# Side-chain substitutions in a nanobody against a DUF4312 family protein

The target was a DUF4312 family protein from Bacillota.

Target sequence: MYKELKHTLSLRGTGESKERAFNDVFSQIKPLVAKTFSNIVLQIEPQEVEVVSAIETSYTEKFLGILFPRKRIRYDIAVNITVRLRMIDMTEIQFEKRNEELSTVQRVLRMQ

Starting nanobody, numbered sequentially along the chain: DVQLVESGGGLVQAGGSLGLSCAASGTNSFTLRVGWYRQAPGKQREMVATSWFGFPPKYADSAKGRFTISRDNAKNTVYLQMNSLKPEDTAVYYCNYLLDLPAGRLENYWGQGTQVTVSS

Folding the sequences together gives this model.
């Protein structure tokens, strides 16, 4: 039924601003939790964030050949994010099993 | 230098409402989390409301349904709307910012606090 647990995710993000790099990280949380747990996830609540690495890279980007070089900045972060998960454990729900069979007449009528 | 200034505190009768604000200045750093904490006389500081970037807010049980945290990014200001105030809500209220500083260092910054007093 209802369950709560803490889980730590190790994620990497990138972006042309710190905001975009962190948004890149946070956008991965829901898909990763859904892939990792088979339960219905009701809520994902961040508890802690630890930055493992943070790298600001400057590079030159050229458009239309060499005539218009631009200086660009890329932020790369690696973080450990501890989340509290609130879930429903579907394995505790008992479903009533039923079989439905159509009569011969009903089968003929539905073949239209 | 990062500076946080709380305002909006004061004296209010039980059942009343009060809005707190906390303006951040002196920083262009990305704000990862904002929050409101309170400390009543003789008690430890406790969380009232927190809001992580990209996630719904979290509230202490004592605040749920009565308090609302919100943020105005254009003003770099966080708010706490407090409704249905009780004498138990009397405390000094502190805002808190978690900033992403250079070299990936995360730092908490605290305001000086604003007094909220709820009379019966």

All structures and effects on binding described here were predicted by computation, and none was measured in an experiment.

Variant 1. Two substitutions in the binder, Leu32 to Ile in CDR1 and Phe55 to Val in CDR2, gave a far poorer predicted binder than the starting design, which served as the first reference. Leu32 had rested against the target's Phe22, Phe26 and Val49, and Phe55 against its Phe26, Ile29 and Pro46. The variant could not be placed reliably on the target. Ile and Val both branch close to the backbone and may have fitted this hydrophobic surface badly, but their effects could not be separated.

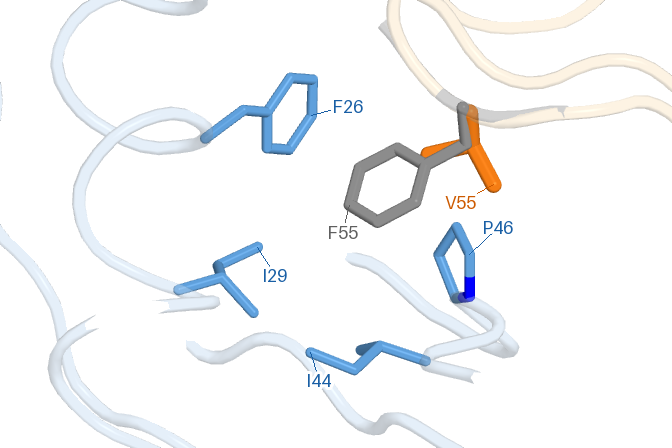
Phe55 to Val, overlaid on the reference pose near target Phe26, Ile29, Ile44 and Pro46, with the old side chain gray, the new one orange and target residues blue. Only one of the repeated predictions is pictured each time, with dashes for its possible hydrogen bonds; some don't hold up in repeat predictions, and the text doesn't count them.

Variant 2. Changing the binder's Phe30 to Asn, in CDR1, was predicted to weaken binding greatly. The Phe30 ring had lain against Glu19 and Phe22 on a helix of the target, and without it no dependable binding arrangement emerged. Asn is small and polar, so it probably could not replace the broad nonpolar contact between the two aromatic rings.

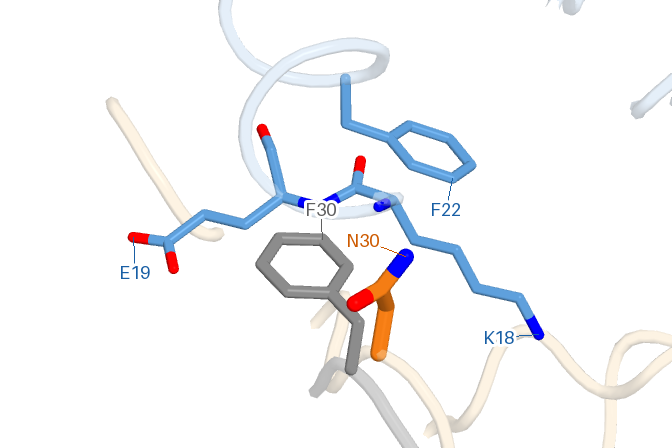
Phe30 to Asn, overlaid on the reference pose beside target Lys18, Glu19 and Phe22.

Variant 3. With Pro102 to Ser in the binder's CDR3, predicted affinity was about the same. Pro102 had only grazed the target's Lys18, and Ser did likewise, while the binder's Phe30 picked up a contact with that lysine. Exchanging a rigid ring for a small polar group made little difference, which suggested that this position lay at the margin of the interface. The starting design remained the reference.

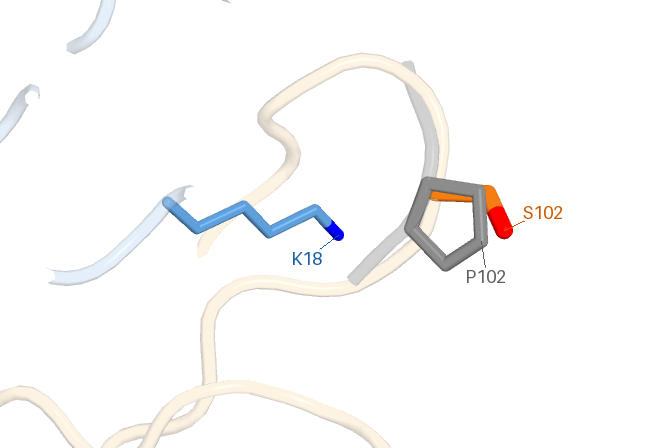
Pro102 to Ser, shown with target Lys18.

Variant 4. The CDR3 substitution Asp100 to Tyr made a better predicted binder. Asp100 had touched only the target's Phe22, whereas Tyr reached Lys18, Phe22 and Val51, spanning helix and strand. An aromatic ring probably suited these largely nonpolar neighbors better than a short, charged carboxylate, which is costly to shield from water. The binder's Phe30 also met Lys18, although that contact had brought no clear benefit in variant 3. This design became the reference, and Tyr100 was carried forward.

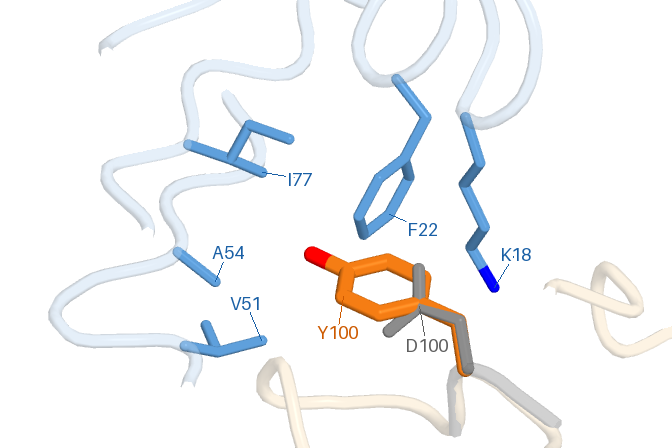
Asp100 to Tyr, among target Lys18, Phe22, Val51, Ala54 and Ile77.

Variant 5. Replacing the binder's Phe55 with Leu was expected to hurt binding severely. Phe55 had covered the target's Phe26, Ile29 and Pro46, and the Leu variant had no trustworthy placement. Because Leu is also hydrophobic, this single substitution suggested that nonpolar character was not enough here. The site seemed to need the reach or flat face of the ring, a reading that also fitted the Val in variant 1.

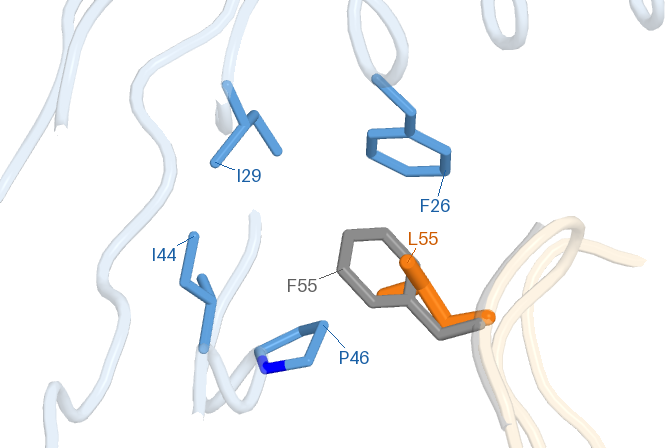
Phe55 to Leu, superimposed on the reference pose with target Phe26, Ile29, Ile44 and Pro46.

Variant 6. Predicted affinity was far lower after the binder's Trp52, in CDR2, was changed to Val. Trp52 had stretched along a target strand, touching Pro46, Gln47, Glu48 and Val49, and in the starting design it had also formed a hydrogen bond to the backbone of Pro46. With Val, the position of the nanobody became uncertain. So short a side chain presumably could not cover that stretch, and it has no hydrogen-bond donor to stand in for the indole nitrogen.

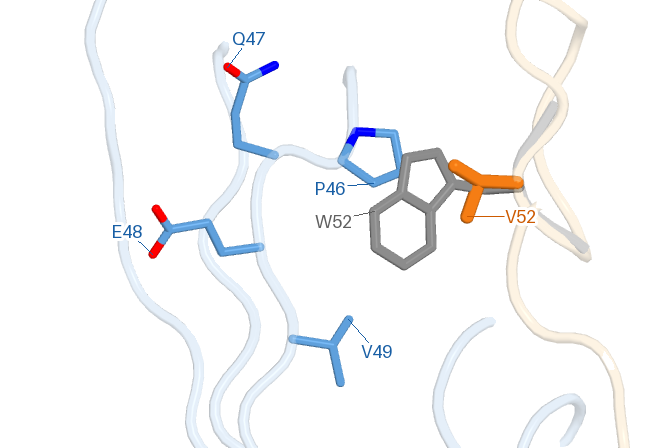
Trp52 to Val, superimposed on the reference pose along target Pro46, Gln47, Glu48 and Val49.

Variant 7. Together, Lys58 to Thr in the binder's CDR2 and Leu106 to Val in its CDR3 were predicted to weaken binding. Lys58 had made a salt bridge with the target's Glu45, while also lying near the like charge of target Arg84. Thr still touched Glu45 but could not pair with its charge. Leu106 had sat against target Val49 and Val51, whereas Val merely brushed Val51, and the binder's Leu32 lost its contact with Val49. Either the missing salt bridge or the thinner coverage of the strand could have been responsible. Neither substitution was kept from this variant.

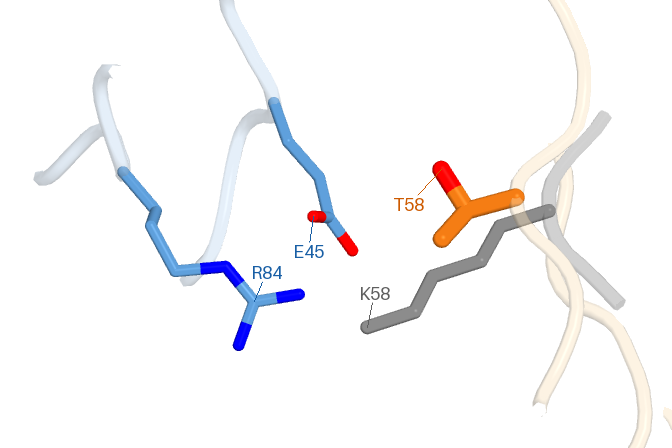
Lys58 to Thr, shown with target Glu45 and Arg84.

Variant 8. Combining Leu32 to Phe with Leu106 to Val in the binder raised predicted affinity. Phe32 met the same target residues as Leu had, Phe22, Phe26 and Val49, while Val106 made only light contact with Val49 and Val51. Elsewhere, the binder's Trp52 gained target Phe26 and its Phe55 gained Ile44, while Phe30 and Tyr100 both drew away from Lys18. A larger ring may have filled the space beside the target's two phenylalanines more fully, though neither substitution was tested alone. The result did show that Val106 could be accommodated in this setting. Both substitutions entered the new reference.

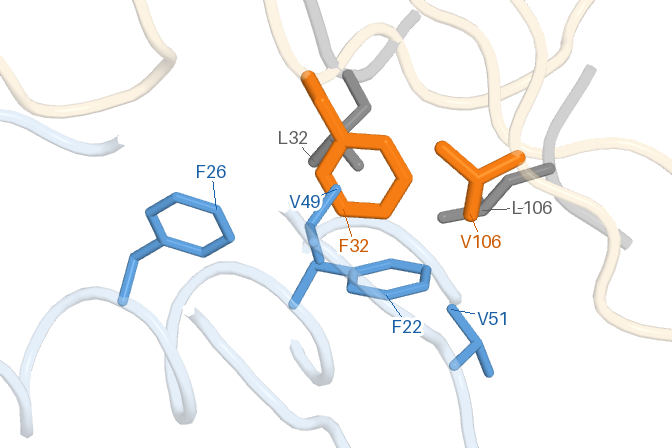
Leu32 to Phe and Leu106 to Val, with target Phe22, Phe26, Val49 and Val51.

Variant 9. A design carrying Leu98 to Trp and Gly104 to Val, both in the binder's CDR3, was a much poorer predicted binder. Leu98 had scarcely reached the target's Val49, and Trp now pressed against Glu48 and Val49. Gly104 had skimmed Val51, and Val now engaged Val51 and Ser53. The binder's Phe32 also gained Val51. These added contacts did not explain the loss. One of the bulkier side chains might have strained the loop, but the clearer lesson was that more contact need not mean higher predicted affinity.

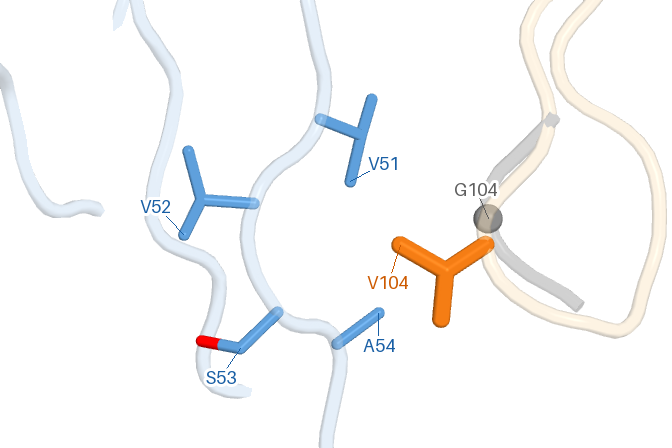
Gly104 to Val, beside target Val51, Val52, Ser53 and Ala54.

Variant 10. On its own, Gly104 to Ala in the binder left predicted binding essentially unchanged. The added methyl group turned a glancing contact with the target's Val51 into a fuller one. The loop apparently had room for a small side chain here, but this extra nonpolar contact offered no evident advantage. Variant 8 stayed the reference.

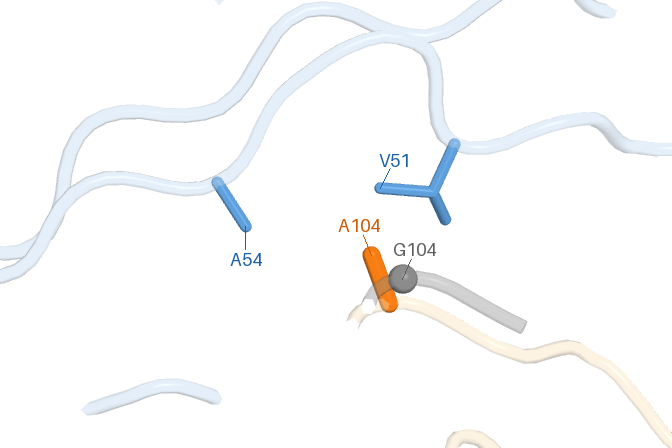
Gly104 to Ala, beside target Val51 and Ala54.

Variant 11. The binder substitutions Phe32 to Met and Phe55 to Leu were expected to hurt binding badly. The two rings had shared the target's Phe26, with Phe32 extending to Phe22 and Val49, and Phe55 to Ile29, Ile44 and Pro46. No reliable complex was obtained once both were replaced. Leu55 alone had produced a similarly large predicted loss in variant 5, so this result said little about whether the flexible Met could serve at position 32.

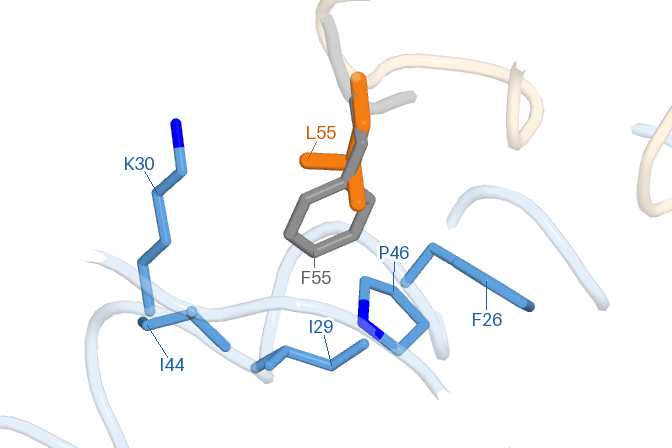
Phe55 to Leu, laid over the reference pose with target Phe26, Ile29, Lys30, Ile44 and Pro46.

Variant 12. Pairing Phe30 to Trp with Phe55 to Ile in the binder sharply lowered predicted affinity. Phe30 had adjoined the target's Glu19 and Phe22, and Phe55 had occupied the patch formed by Phe26, Ile29, Ile44 and Pro46. The model gave no credible placement for this variant. Ile was another aliphatic replacement for the ring at position 55, and the loss was consistent with those seen with Val and Leu. Trp30 might have been too large, but it could not be judged separately.

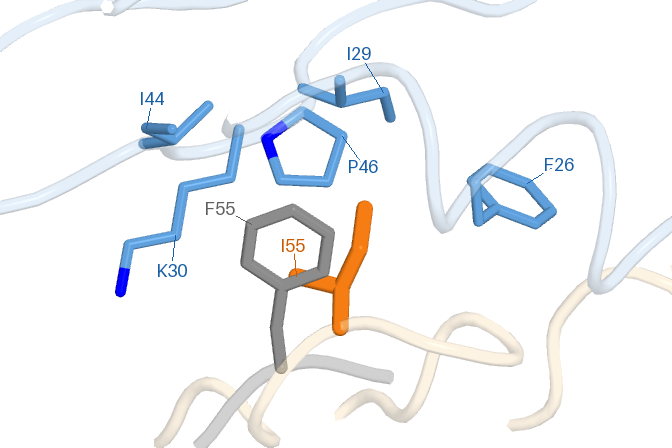
Phe55 to Ile, with target Phe26, Ile29, Lys30, Ile44 and Pro46.

Variant 13. Phe30 to Ile and Val106 to Thr, made together in the binder, were predicted to weaken binding markedly. Ile30 kept the contacts with target Glu19 and Phe22 and added Lys18. Thr106 remained in faint contact with Val49 but no longer reached Val51. The binder's Phe32 gained Val51, while its Trp52 lost Phe26. Such modest shifts did not readily account for so large a drop. Losing the ring beside Phe22 was a plausible cause, in keeping with variant 2, but placing a hydroxyl near the nonpolar Val49 may also have mattered.

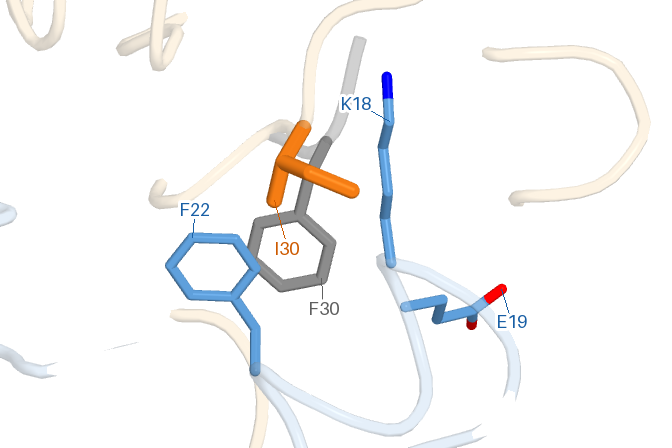
Phe30 to Ile, with target Lys18, Glu19 and Phe22.

Variant 14. Introducing Phe53 to Trp in the binder's CDR2 and Gly104 to Glu in its CDR3 was predicted to strengthen binding. In the reference, Phe53 had leaned on the target's Asn23 and Phe26. Trp kept Phe26, reached Glu19 and formed a hydrogen bond with Asn23, which a Phe side chain cannot do. Where Gly104 had only skimmed Val51, Glu lay along Val51, Ser53 and Ala54 and hydrogen-bonded to the backbone of Ala54. Each new side chain thus combined surface contact with a polar bond. That might explain why Glu104 appeared in an improved design when Ala and Val had not, though the gain could equally have come from Trp53. Both were carried into the new reference.

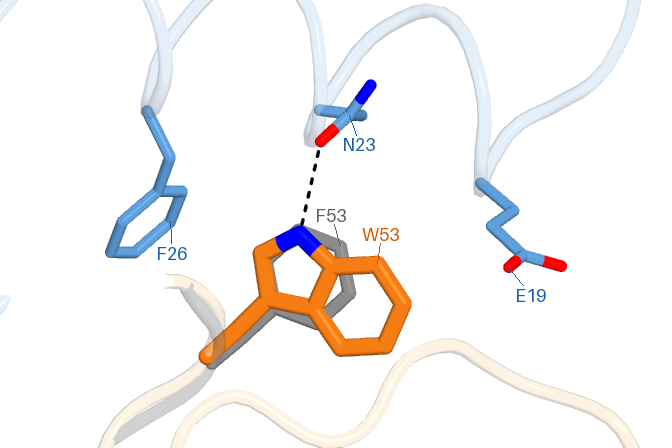
Phe53 to Trp, with target Glu19, Asn23 and Phe26.

Variant 15. A far poorer predicted binder resulted from changing the binder's Phe32 to Leu and Leu98 to Phe. Phe32 had been seated against the target's Phe22, Phe26 and Val49, with Leu98 just within reach of Val49. The variant's binding position could not be established with confidence. Leu32 had supported a defined complex in earlier designs, so its return seemed unlikely to be the whole explanation. As in variant 9, an aromatic residue at position 98 accompanied a large loss, hinting at limited room without isolating the cause.

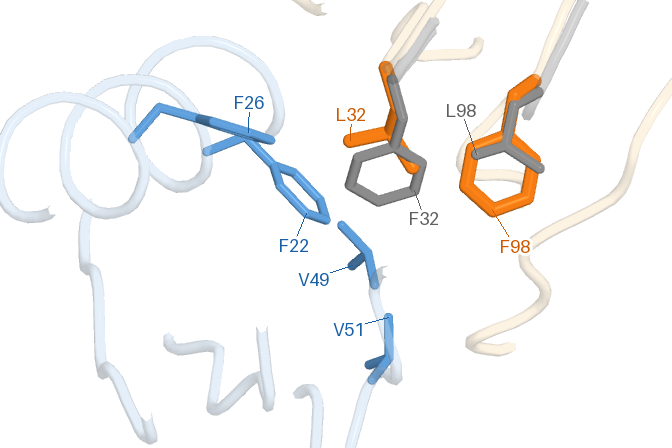
Phe32 to Leu and Leu98 to Phe, with target Phe22, Phe26, Val49 and Val51.

Variant 16. The single binder substitution Val106 to Phe was expected to hurt binding greatly. Val106 had made contact with the target's Val49, and with Phe in its place the nanobody had no dependable docking position. Since both Leu and Val had been accommodated here, the rigid ring was probably too bulky or wrongly shaped for the space beside the strand.

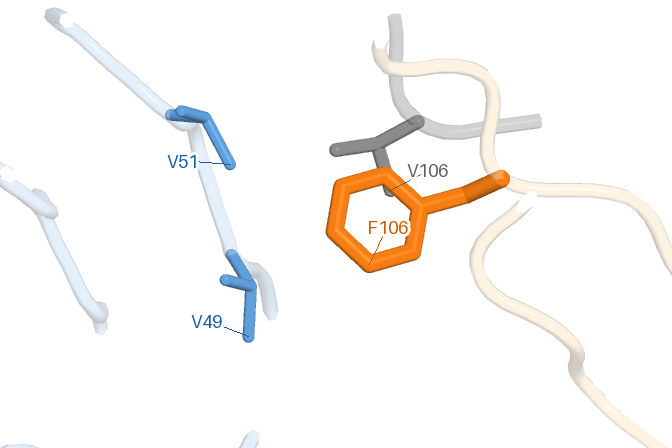
Val106 to Phe, near target Val49 and Val51.

The best design overall was variant 14, a far better predicted binder than the starting nanobody, with a confidently modelled interface. It carried Leu32 to Phe, Phe53 to Trp, Asp100 to Tyr, Gly104 to Glu and Leu106 to Val.

Final sequence: DVQLVESGGGLVQAGGSLGLSCAASGTNSFTFRVGWYRQAPGKQREMVATSWWGFPPKYADSAKGRFTISRDNAKNTVYLQMNSLKPEDTAVYYCNYLLYLPAERVENYWGQGTQVTVSS

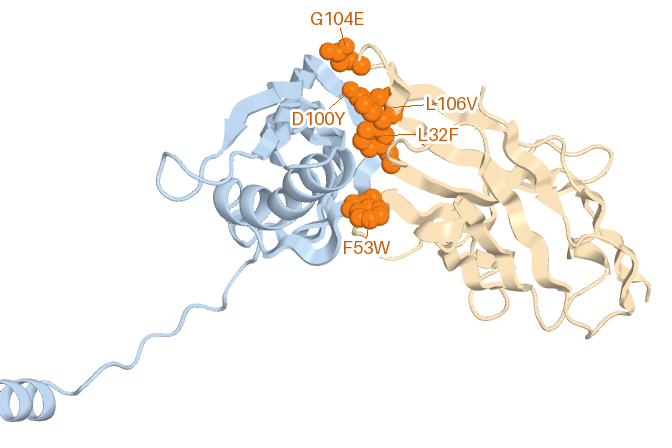
The whole final complex, with the target pale blue, the binder pale orange and the side chains that differ from the start shown as orange spheres.

The predictions favored a binder that covered the target's helical Phe22 and Phe26, and the neighboring strand surface from Ile44 to Val51, with aromatic side chains. Single substitutions gave the firmest support to the binder's Phe30 against Phe22, Trp52 along Pro46 to Val49, Phe55 against Phe26, Ile29 and Pro46, and Tyr100 between Phe22 and Val51. Phe32, touching both target phenylalanines, was favored as part of a pair.

Around that core, the predictions favored side chains with polar partners on the target: Trp53 with Asn23, Glu104 with the Ala54 backbone and Lys58 with Glu45. The evidence for each came only from paired substitutions. Position 106 appeared to suit a modest aliphatic residue such as Val or Leu, while position 102 tolerated Ser. The predictions argued against small or aliphatic replacements for the rings at binder positions 30, 52 and 55, against Phe at 106 and, less certainly, against an aromatic residue at 98.